The target is a glyoxalase from Anaerolineae.

Target sequence: MRLRLELFVKSVPESADFYTRVLGFETVSYQPDNYSVFRLGEIQIALQDRAQLPDDHPLKPQHDERSGLAVEIVLEVDDLDATYARVQNANWPIADELGKRPWGTRDFRVIDPNGLYIRVNELTQ

Starting binder sequence: SVLRAYEALKRQVEENGPADVDPDYVRDLLLELFGVDADGELDVTYASVSEEGDRVRHVFEVDGDREATLEINADNTIRSLTLN

The two are predicted to dock like this:
Amino acid sequence: MRLRLELFVKSVPESADFYTRVLGFETVSYQPDNYSVFRLGEIQIALQDRAQLPDDHPLKPQHDERSGLAVEIVLEVDDLDATYARVQNANWPIADELGKRPWGTRDFRVIDPNGLYIRVNELTQ
Amino acid sequence: SVLRAYEALKRQVEENGPADVDPDYVRDLLLELFGVDADGELDVTYASVSEEGDRVRHVFEVDGDREATLEINADNTIRSLTLN
Repeated sequence: MRLRLELFVKSVPESADFYTRVLGFETVSYQPDNYSVFRLGEIQIALQDRAQLPDDHPLKPQHDERSGLAVEIVLEVDDLDATYARVQNANWPIADELGKRPWGTRDFRVIDPNGLYIRVNELTQ
Repeated sequence: SVLRAYEALKRQVEENGPADVDPDYVRDLLLELFGVDADGELDVTYASVSEEGDRVRHVFEVDGDREATLEINADNTIRSLTLN
């Protein structure tokens, strides 16, 4: 079974840059006026321009509303230290520095270009 | 960045028309999107152009054994870029 997230973003090229250069996703297809698909391991993310949503669509943001209220995306990565270094080398702001949490695992946090809160976590295996 | 490379290609298409695409702009966007482990080099050579309905499709040979396809919409926006 696989999870796919479909994100309605402010700018497909901007979000594609974040998920590829900053987080290391692989581009599966690039269609900036339709669906662009990116993959990291078993995770697939599709990007679509939010301007294409009808005004009455449930996901149409009001004004500059932040995306993903009450949602935290958790990415479990094979090499957390390498992913952290990648994000630092890309000069993307770290929302919460790499560290061990009270529940026993290490993670760090970033915010995507649309305001989505992402926790990058070590694998438990 | 993908944004910078995408905007550069989009501008080139808007200025020169959809049938006259410089492979260097396509190479730059391919490098950003597909994360190739090249030292900033990707050999992109022009192969063909065709009209597909109201779209223009360009095919490029990449590193001698792969193929990139660029499709441009009737309004000169970039519809897709794929690498096979």

All structures and binding effects here are predictions, drawn from computer-generated interfaces rather than measurements.

Q: Tyr6, in the binder's first helix, rests against target Pro13, Tyr30 and Pro32. What does Tyr6His do?

A: The modelled interface improves greatly, and this candidate becomes the parent. His6 keeps those neighbors and adds a hydrogen bond to target Tyr30, which binder Val2 now also touches. The smaller ring probably suits the site because it places a polar nitrogen within reach while still packing.

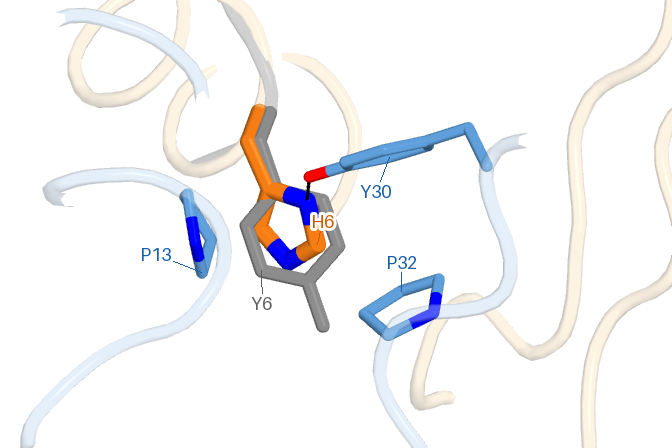
Tyr6His beside target Pro13, Tyr30 and Pro32, with the old side chain gray, the new one orange and target residues blue. Throughout, dashed lines are the polar contacts of just the one model drawn; only those that persist from model to model count as bonds in the text.

Q: Binder Leu3 touches target Pro13 and Glu14, Glu32 lies near the like-charged target Asp17, Phe34 meets target Thr27, and Arg79 forms a salt bridge with target Asp33. How does Leu3His/Glu32Thr/Phe34Leu/Arg79Ile fare?

A: It is computed to be unfavorable. His3 keeps leucine's contacts, but Thr32 and Ile79 only graze the target and Leu34 loses steady contact. Binder Thr77 reaches target Asp33, while Asn73 loses its hydrogen bond there and His6 its packing on target Tyr30. These losses may outweigh any relief of repulsion.

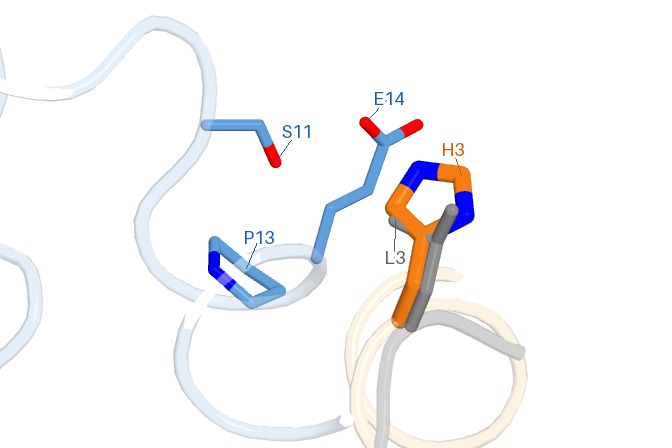
Leu3His with target Ser11, Pro13 and Glu14.

Q: Binder Val2 nestles among target Pro13, Ala16, Asp17 and Tyr30. Leu33 and Leu81 make backbone hydrogen bonds to target Thr27 and Tyr30, respectively, and Arg79 pairs with target Asp33. What follows from Val2Thr/Leu33Arg/Arg79Val/Leu81Phe?

A: The modelled interface deteriorates sharply, leaving no reliable binding arrangement. Polar groups at the formerly hydrophobic positions 2 and 33 may contribute, but the four effects cannot be separated.

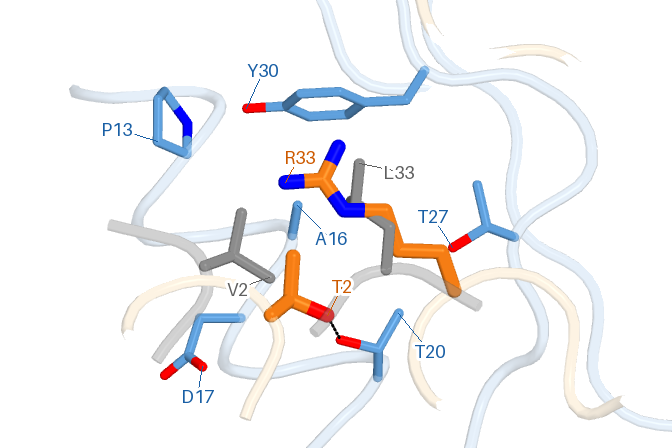
Val2Thr and Leu33Arg with target Pro13, Ala16, Asp17, Thr20, Thr27 and Tyr30.

Q: Binder His6 hydrogen-bonds to target Tyr30, Glu32 is near target Asp17, Thr45 has no lasting target contact, and Arg79 bridges to target Asp33. What about His6Tyr/Glu32Ser/Thr45Glu/Arg79Lys?

A: The set is computed to be strongly unfavorable. Lys79 keeps the salt bridge, Ser32 skims target Thr20, and Glu45 stays clear. Target Tyr30 loses both the hydrogen bond from position 6 and its contact with Val2. This reverses the first candidate's gains, making Tyr6 the leading suspect.

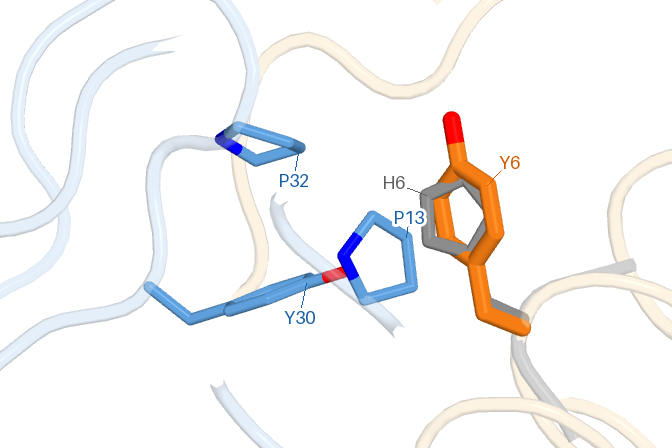
His6Tyr with target Pro13, Tyr30 and Pro32.

Q: Ile78, in a binder loop, just brushes target Pro32. What happens with Ile78Trp?

A: A large deterioration appears in the modelled interface. Trp78 packs against target Tyr30 and Pro32, but His6 stops packing on that tyrosine and Arg79 loses its salt bridge. The bulky ring seems to gain contact at its neighbors' expense.

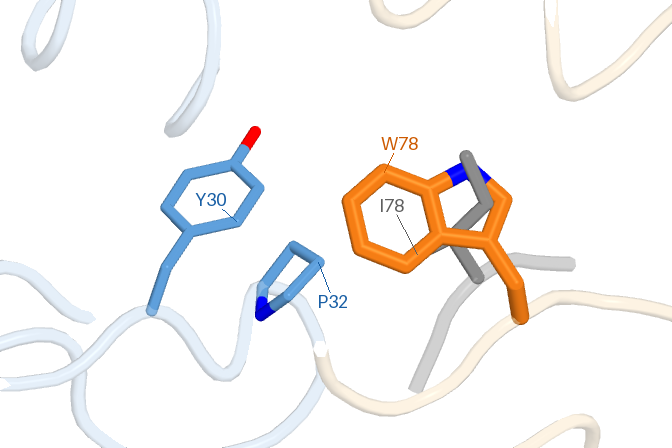
Ile78Trp with target Tyr30 and Pro32.

Q: Glu61, on the binder's second strand, has no steady target contact. Does Glu61Arg matter?

A: The modelled interface is essentially unchanged, and the parent stays. Arg61 also makes no steady contact, which probably explains why reversing the charge matters so little.

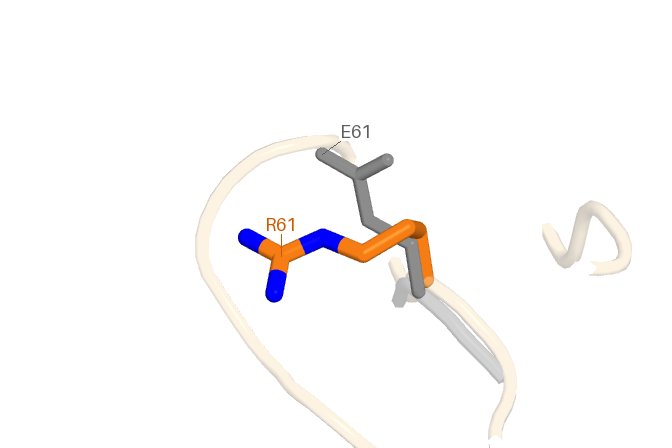
Glu61Arg, with no target residue close enough to draw.

Q: Leu33, in the binder's second helix, lies against target Thr27 and Tyr30, its backbone bonding to Thr27. How is Leu33Tyr received?

A: It is computed to be highly unfavorable, and no dependable pose emerges. Tyrosine has the same backbone groups, so the likely trouble is side-chain fit: this spot may need leucine's particular hydrophobic shape.

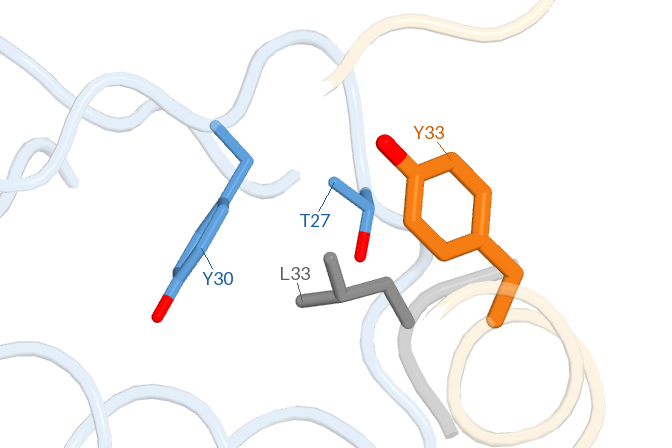
Leu33Tyr overlaid on the parent's pose, with target Thr27 and Tyr30.

Q: Back at binder Ile78, with its light touch on target Pro32, what does Ile78Gln bring?

A: The modelled interface deteriorates severely, and the binder cannot be placed with confidence. So light a contact does not explain this. Since tryptophan also fares poorly, isoleucine's compact, nonpolar branch may help shape the loop.

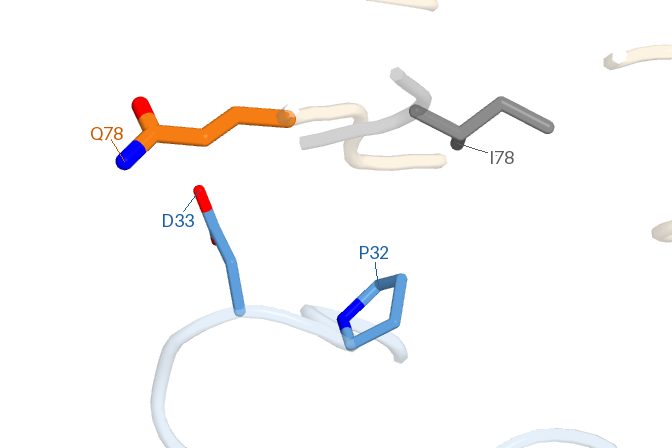
Ile78Gln overlaid on the parent's pose, with target Pro32 and Asp33.

Q: The binder's loop residue Asn73 hydrogen-bonds to target Asp33. What is the effect of Asn73Lys?

A: The modelled interface holds about level, so Asn73 stays. Lys73 lies against target Asp33 and forms a salt bridge, apparently an even trade for the hydrogen bond.

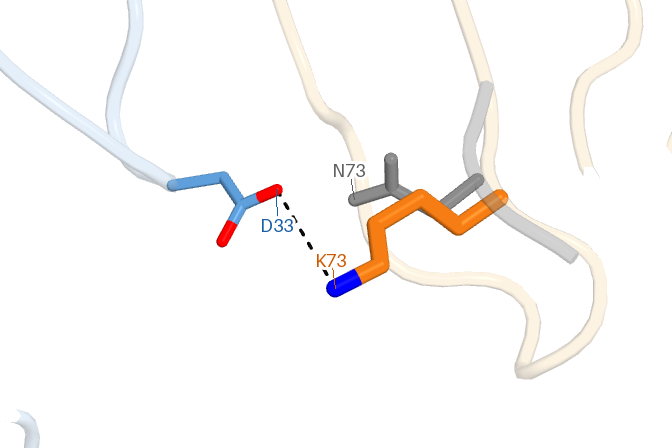
Asn73Lys with target Asp33.

Q: Arg79, on the binder's fourth strand, packs and pairs with target Asp33. What does Arg79Lys do alone?

A: It is computed to be roughly neutral and is not adopted. Lysine preserves both the packing and the salt bridge. The fourth candidate's decline therefore probably arises from its other mutations.

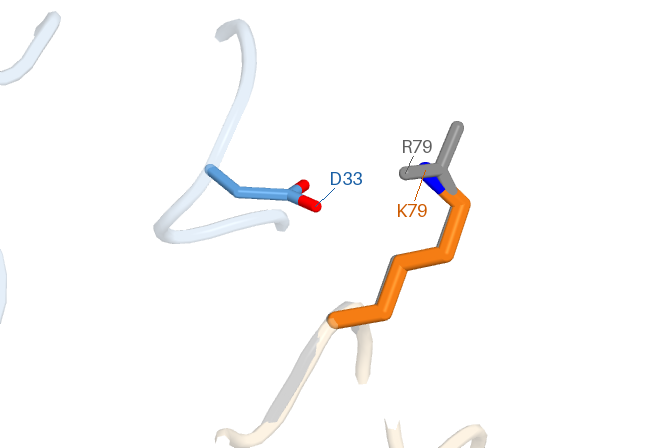
Arg79Lys with target Asp33.

Q: Binder Ile78 sits at the edge of target Pro32. Where does Ile78Phe lead?

A: The modelled interface deteriorates, though less than with tryptophan. Phe78 reaches target Tyr30 and Pro32, and Arg79 again loses its salt bridge. Neither aromatic rings nor a polar chain seem to reproduce isoleucine's fit.

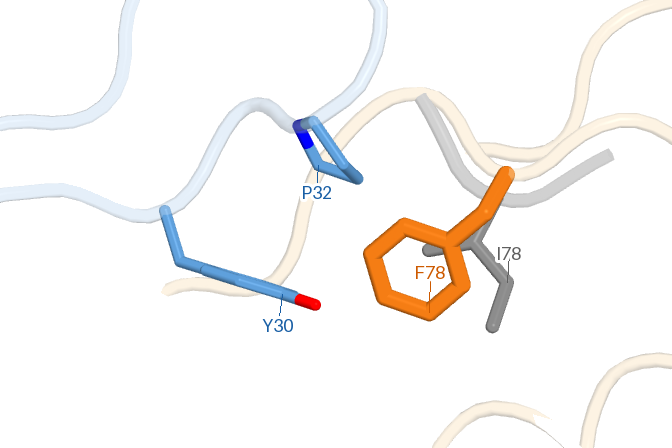
Ile78Phe with target Tyr30 and Pro32.

Q: Binder Val2 packs by target Pro13, Ala16, Asp17 and Tyr30, Ile78 grazes target Pro32, Ser80 meets target Gln31, and Leu81 bonds to the backbone of target Tyr30. What comes of Val2Arg/Ile78Phe/Ser80Asp/Leu81Tyr?

A: The combination is computed to be very unfavorable, with no trustworthy pose. Phe78 alone costs less, so the others probably add to the damage, perhaps by crowding Val2's site or disturbing the strand pairing.

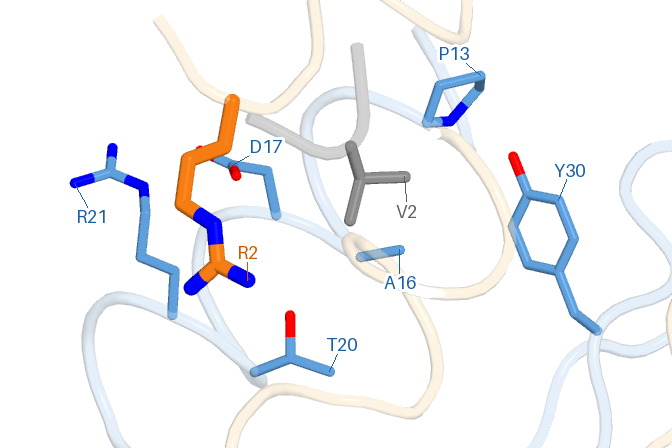
Val2Arg overlaid on the parent's pose, with target Pro13, Ala16, Asp17, Thr20, Arg21 and Tyr30.

Q: Leu3, near the start of the binder's first helix, touches target Pro13 and Glu14, while binder Arg11, Val13 and Val59 make no steady contact. How does Leu3Pro/Arg11Ala/Val13Ile/Val59Thr compare?

A: The modelled interface improves, and all four mutations pass into the new parent. Pro3 keeps leucine's partners and adds target Asp17, though Val2 leaves target Tyr30. The other three remain off the interface. Proline is often comfortable in a helix's first turn and may steady it, but no candidate isolates its contribution.

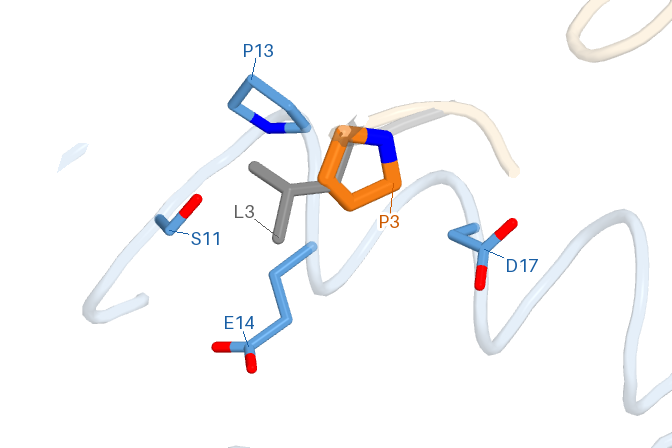
Leu3Pro with target Ser11, Pro13, Glu14 and Asp17.

Q: Ser1, at the binder's tip, lightly touches target Asp17. What does Ser1Thr change?

A: Little changes in the modelled interface, and the parent is retained. Thr1 grazes target Asp17 and Arg21, probably too faintly to matter.

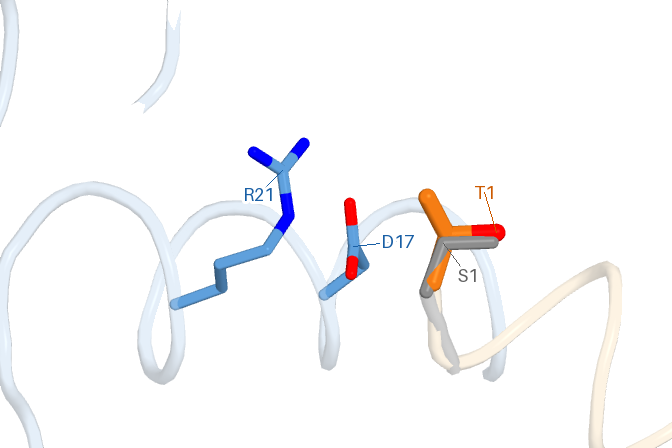
Ser1Thr with target Asp17 and Arg21.

Q: Binder Val2 packs on target Pro13, Ala16 and Asp17, its backbone bonding to that aspartate, which Glu32 also lies near. Thr77 has no steady contact, and Arg79 now only skims target Tyr30 through Asp33. What about Val2Pro/Glu32Lys/Thr77Ser/Arg79Tyr?

A: The modelled interface deteriorates greatly. Pro2 retains only its packing on target Asp17, and the other three merely brush the target, with Lys32 forming no salt bridge. Proline lacks a backbone NH to donate, so the lost hydrogen bond and packing at position 2 are a plausible cause, though untested alone.

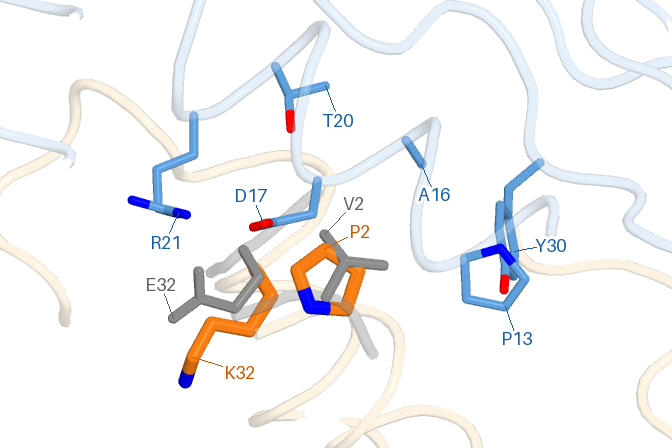
Val2Pro and Glu32Lys with target Pro13, Ala16, Asp17, Thr20, Arg21 and Tyr30.

Q: Binder Ser1 grazes target Asp17, and Ser80 grazes target Tyr30 and Gln31. His6 and Leu33 both pack on that tyrosine, hydrogen-bonding to it and to target Thr27, respectively. What results from Ser1Tyr/His6Met/Leu33Met/Ser80Asp?

A: The result is computed to be deeply unfavorable, and the pose becomes uncertain. Methionine cannot supply histidine's hydrogen bond and may fit less snugly than Leu33, but blame cannot be assigned to one mutation.

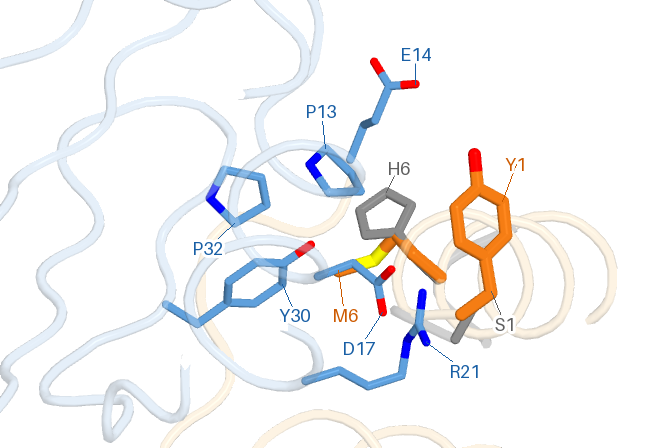
Ser1Tyr and His6Met overlaid on the parent's pose, with target Pro13, Glu14, Asp17, Arg21, Tyr30 and Pro32.

Q: Ala38, in a binder loop, makes no lasting contact with the target. How does Ala38Ser fare?

A: It is computed to be about neutral and is left behind. The added hydroxyl finds no steady partner on the target.

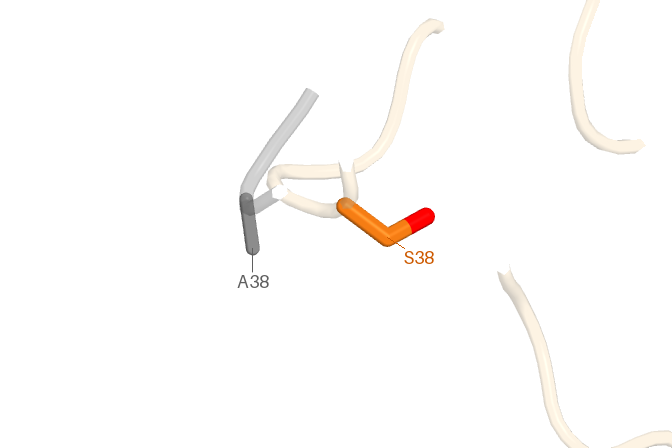
Ala38Ser, with no target residue within drawing range.

Q: Binder Tyr25 in the second helix, Gly40 in a loop, and Glu52 and Val56 on strands all lack steady target contacts. What does Tyr25Ala/Gly40Asp/Glu52Val/Val56Ile do?

A: The modelled interface stays much the same, and so does the parent. None of the new residues engages the target, which likely explains the indifference.

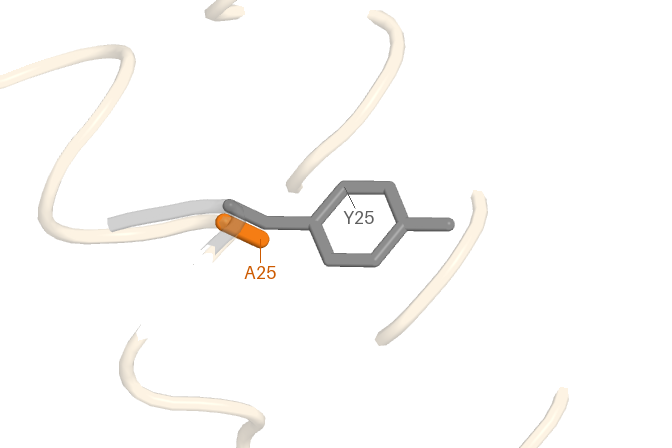
Tyr25Ala, with no target residue near enough to show.

The best design overall carries Leu3Pro/Tyr6His/Arg11Ala/Val13Ile/Val59Thr. Its interface is predicted with confidence and is greatly improved over the start.

Final binder sequence: SVPRAHEALKAQIEENGPADVDPDYVRDLLLELFGVDADGELDVTYASVSEEGDRVRHTFEVDGDREATLEINADNTIRSLTLN

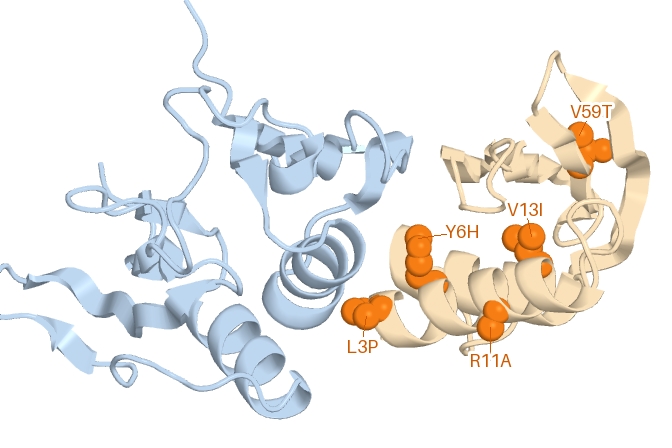
The final complex, with the target pale blue, the binder pale orange and side chains that differ from the start as orange spheres.

The predictions favor a binder whose first helix fits closely against this target. Histidine at position 6 is the clearest preference, packing among target Pro13, Tyr30 and Pro32 while hydrogen-bonding to the tyrosine. Val2 supplies a small hydrophobic side chain and a backbone bond to target Asp17. Proline at position 3 fits against target Pro13, Glu14 and Asp17, though its benefit is seen only in combination.

Further along the binder, the predictions favor keeping Leu33 and Phe34 against target Thr27, Leu81 paired with the backbone of target Tyr30, and compact isoleucine at 78. Asparagine or lysine serves at 73, facing target Asp33, and arginine or lysine at 79. Binder Glu32 remains near target Asp17, but every replacement comes with other mutations, so the value of removing that repulsion is unresolved.

The predictions argue against tyrosine at 6 or 33, aromatic rings or glutamine at 78 and, less certainly, replacing Val2. Most changes away from the interface make little computed difference, and extra contact can be costly when it displaces the interactions around target Tyr30 and Asp33.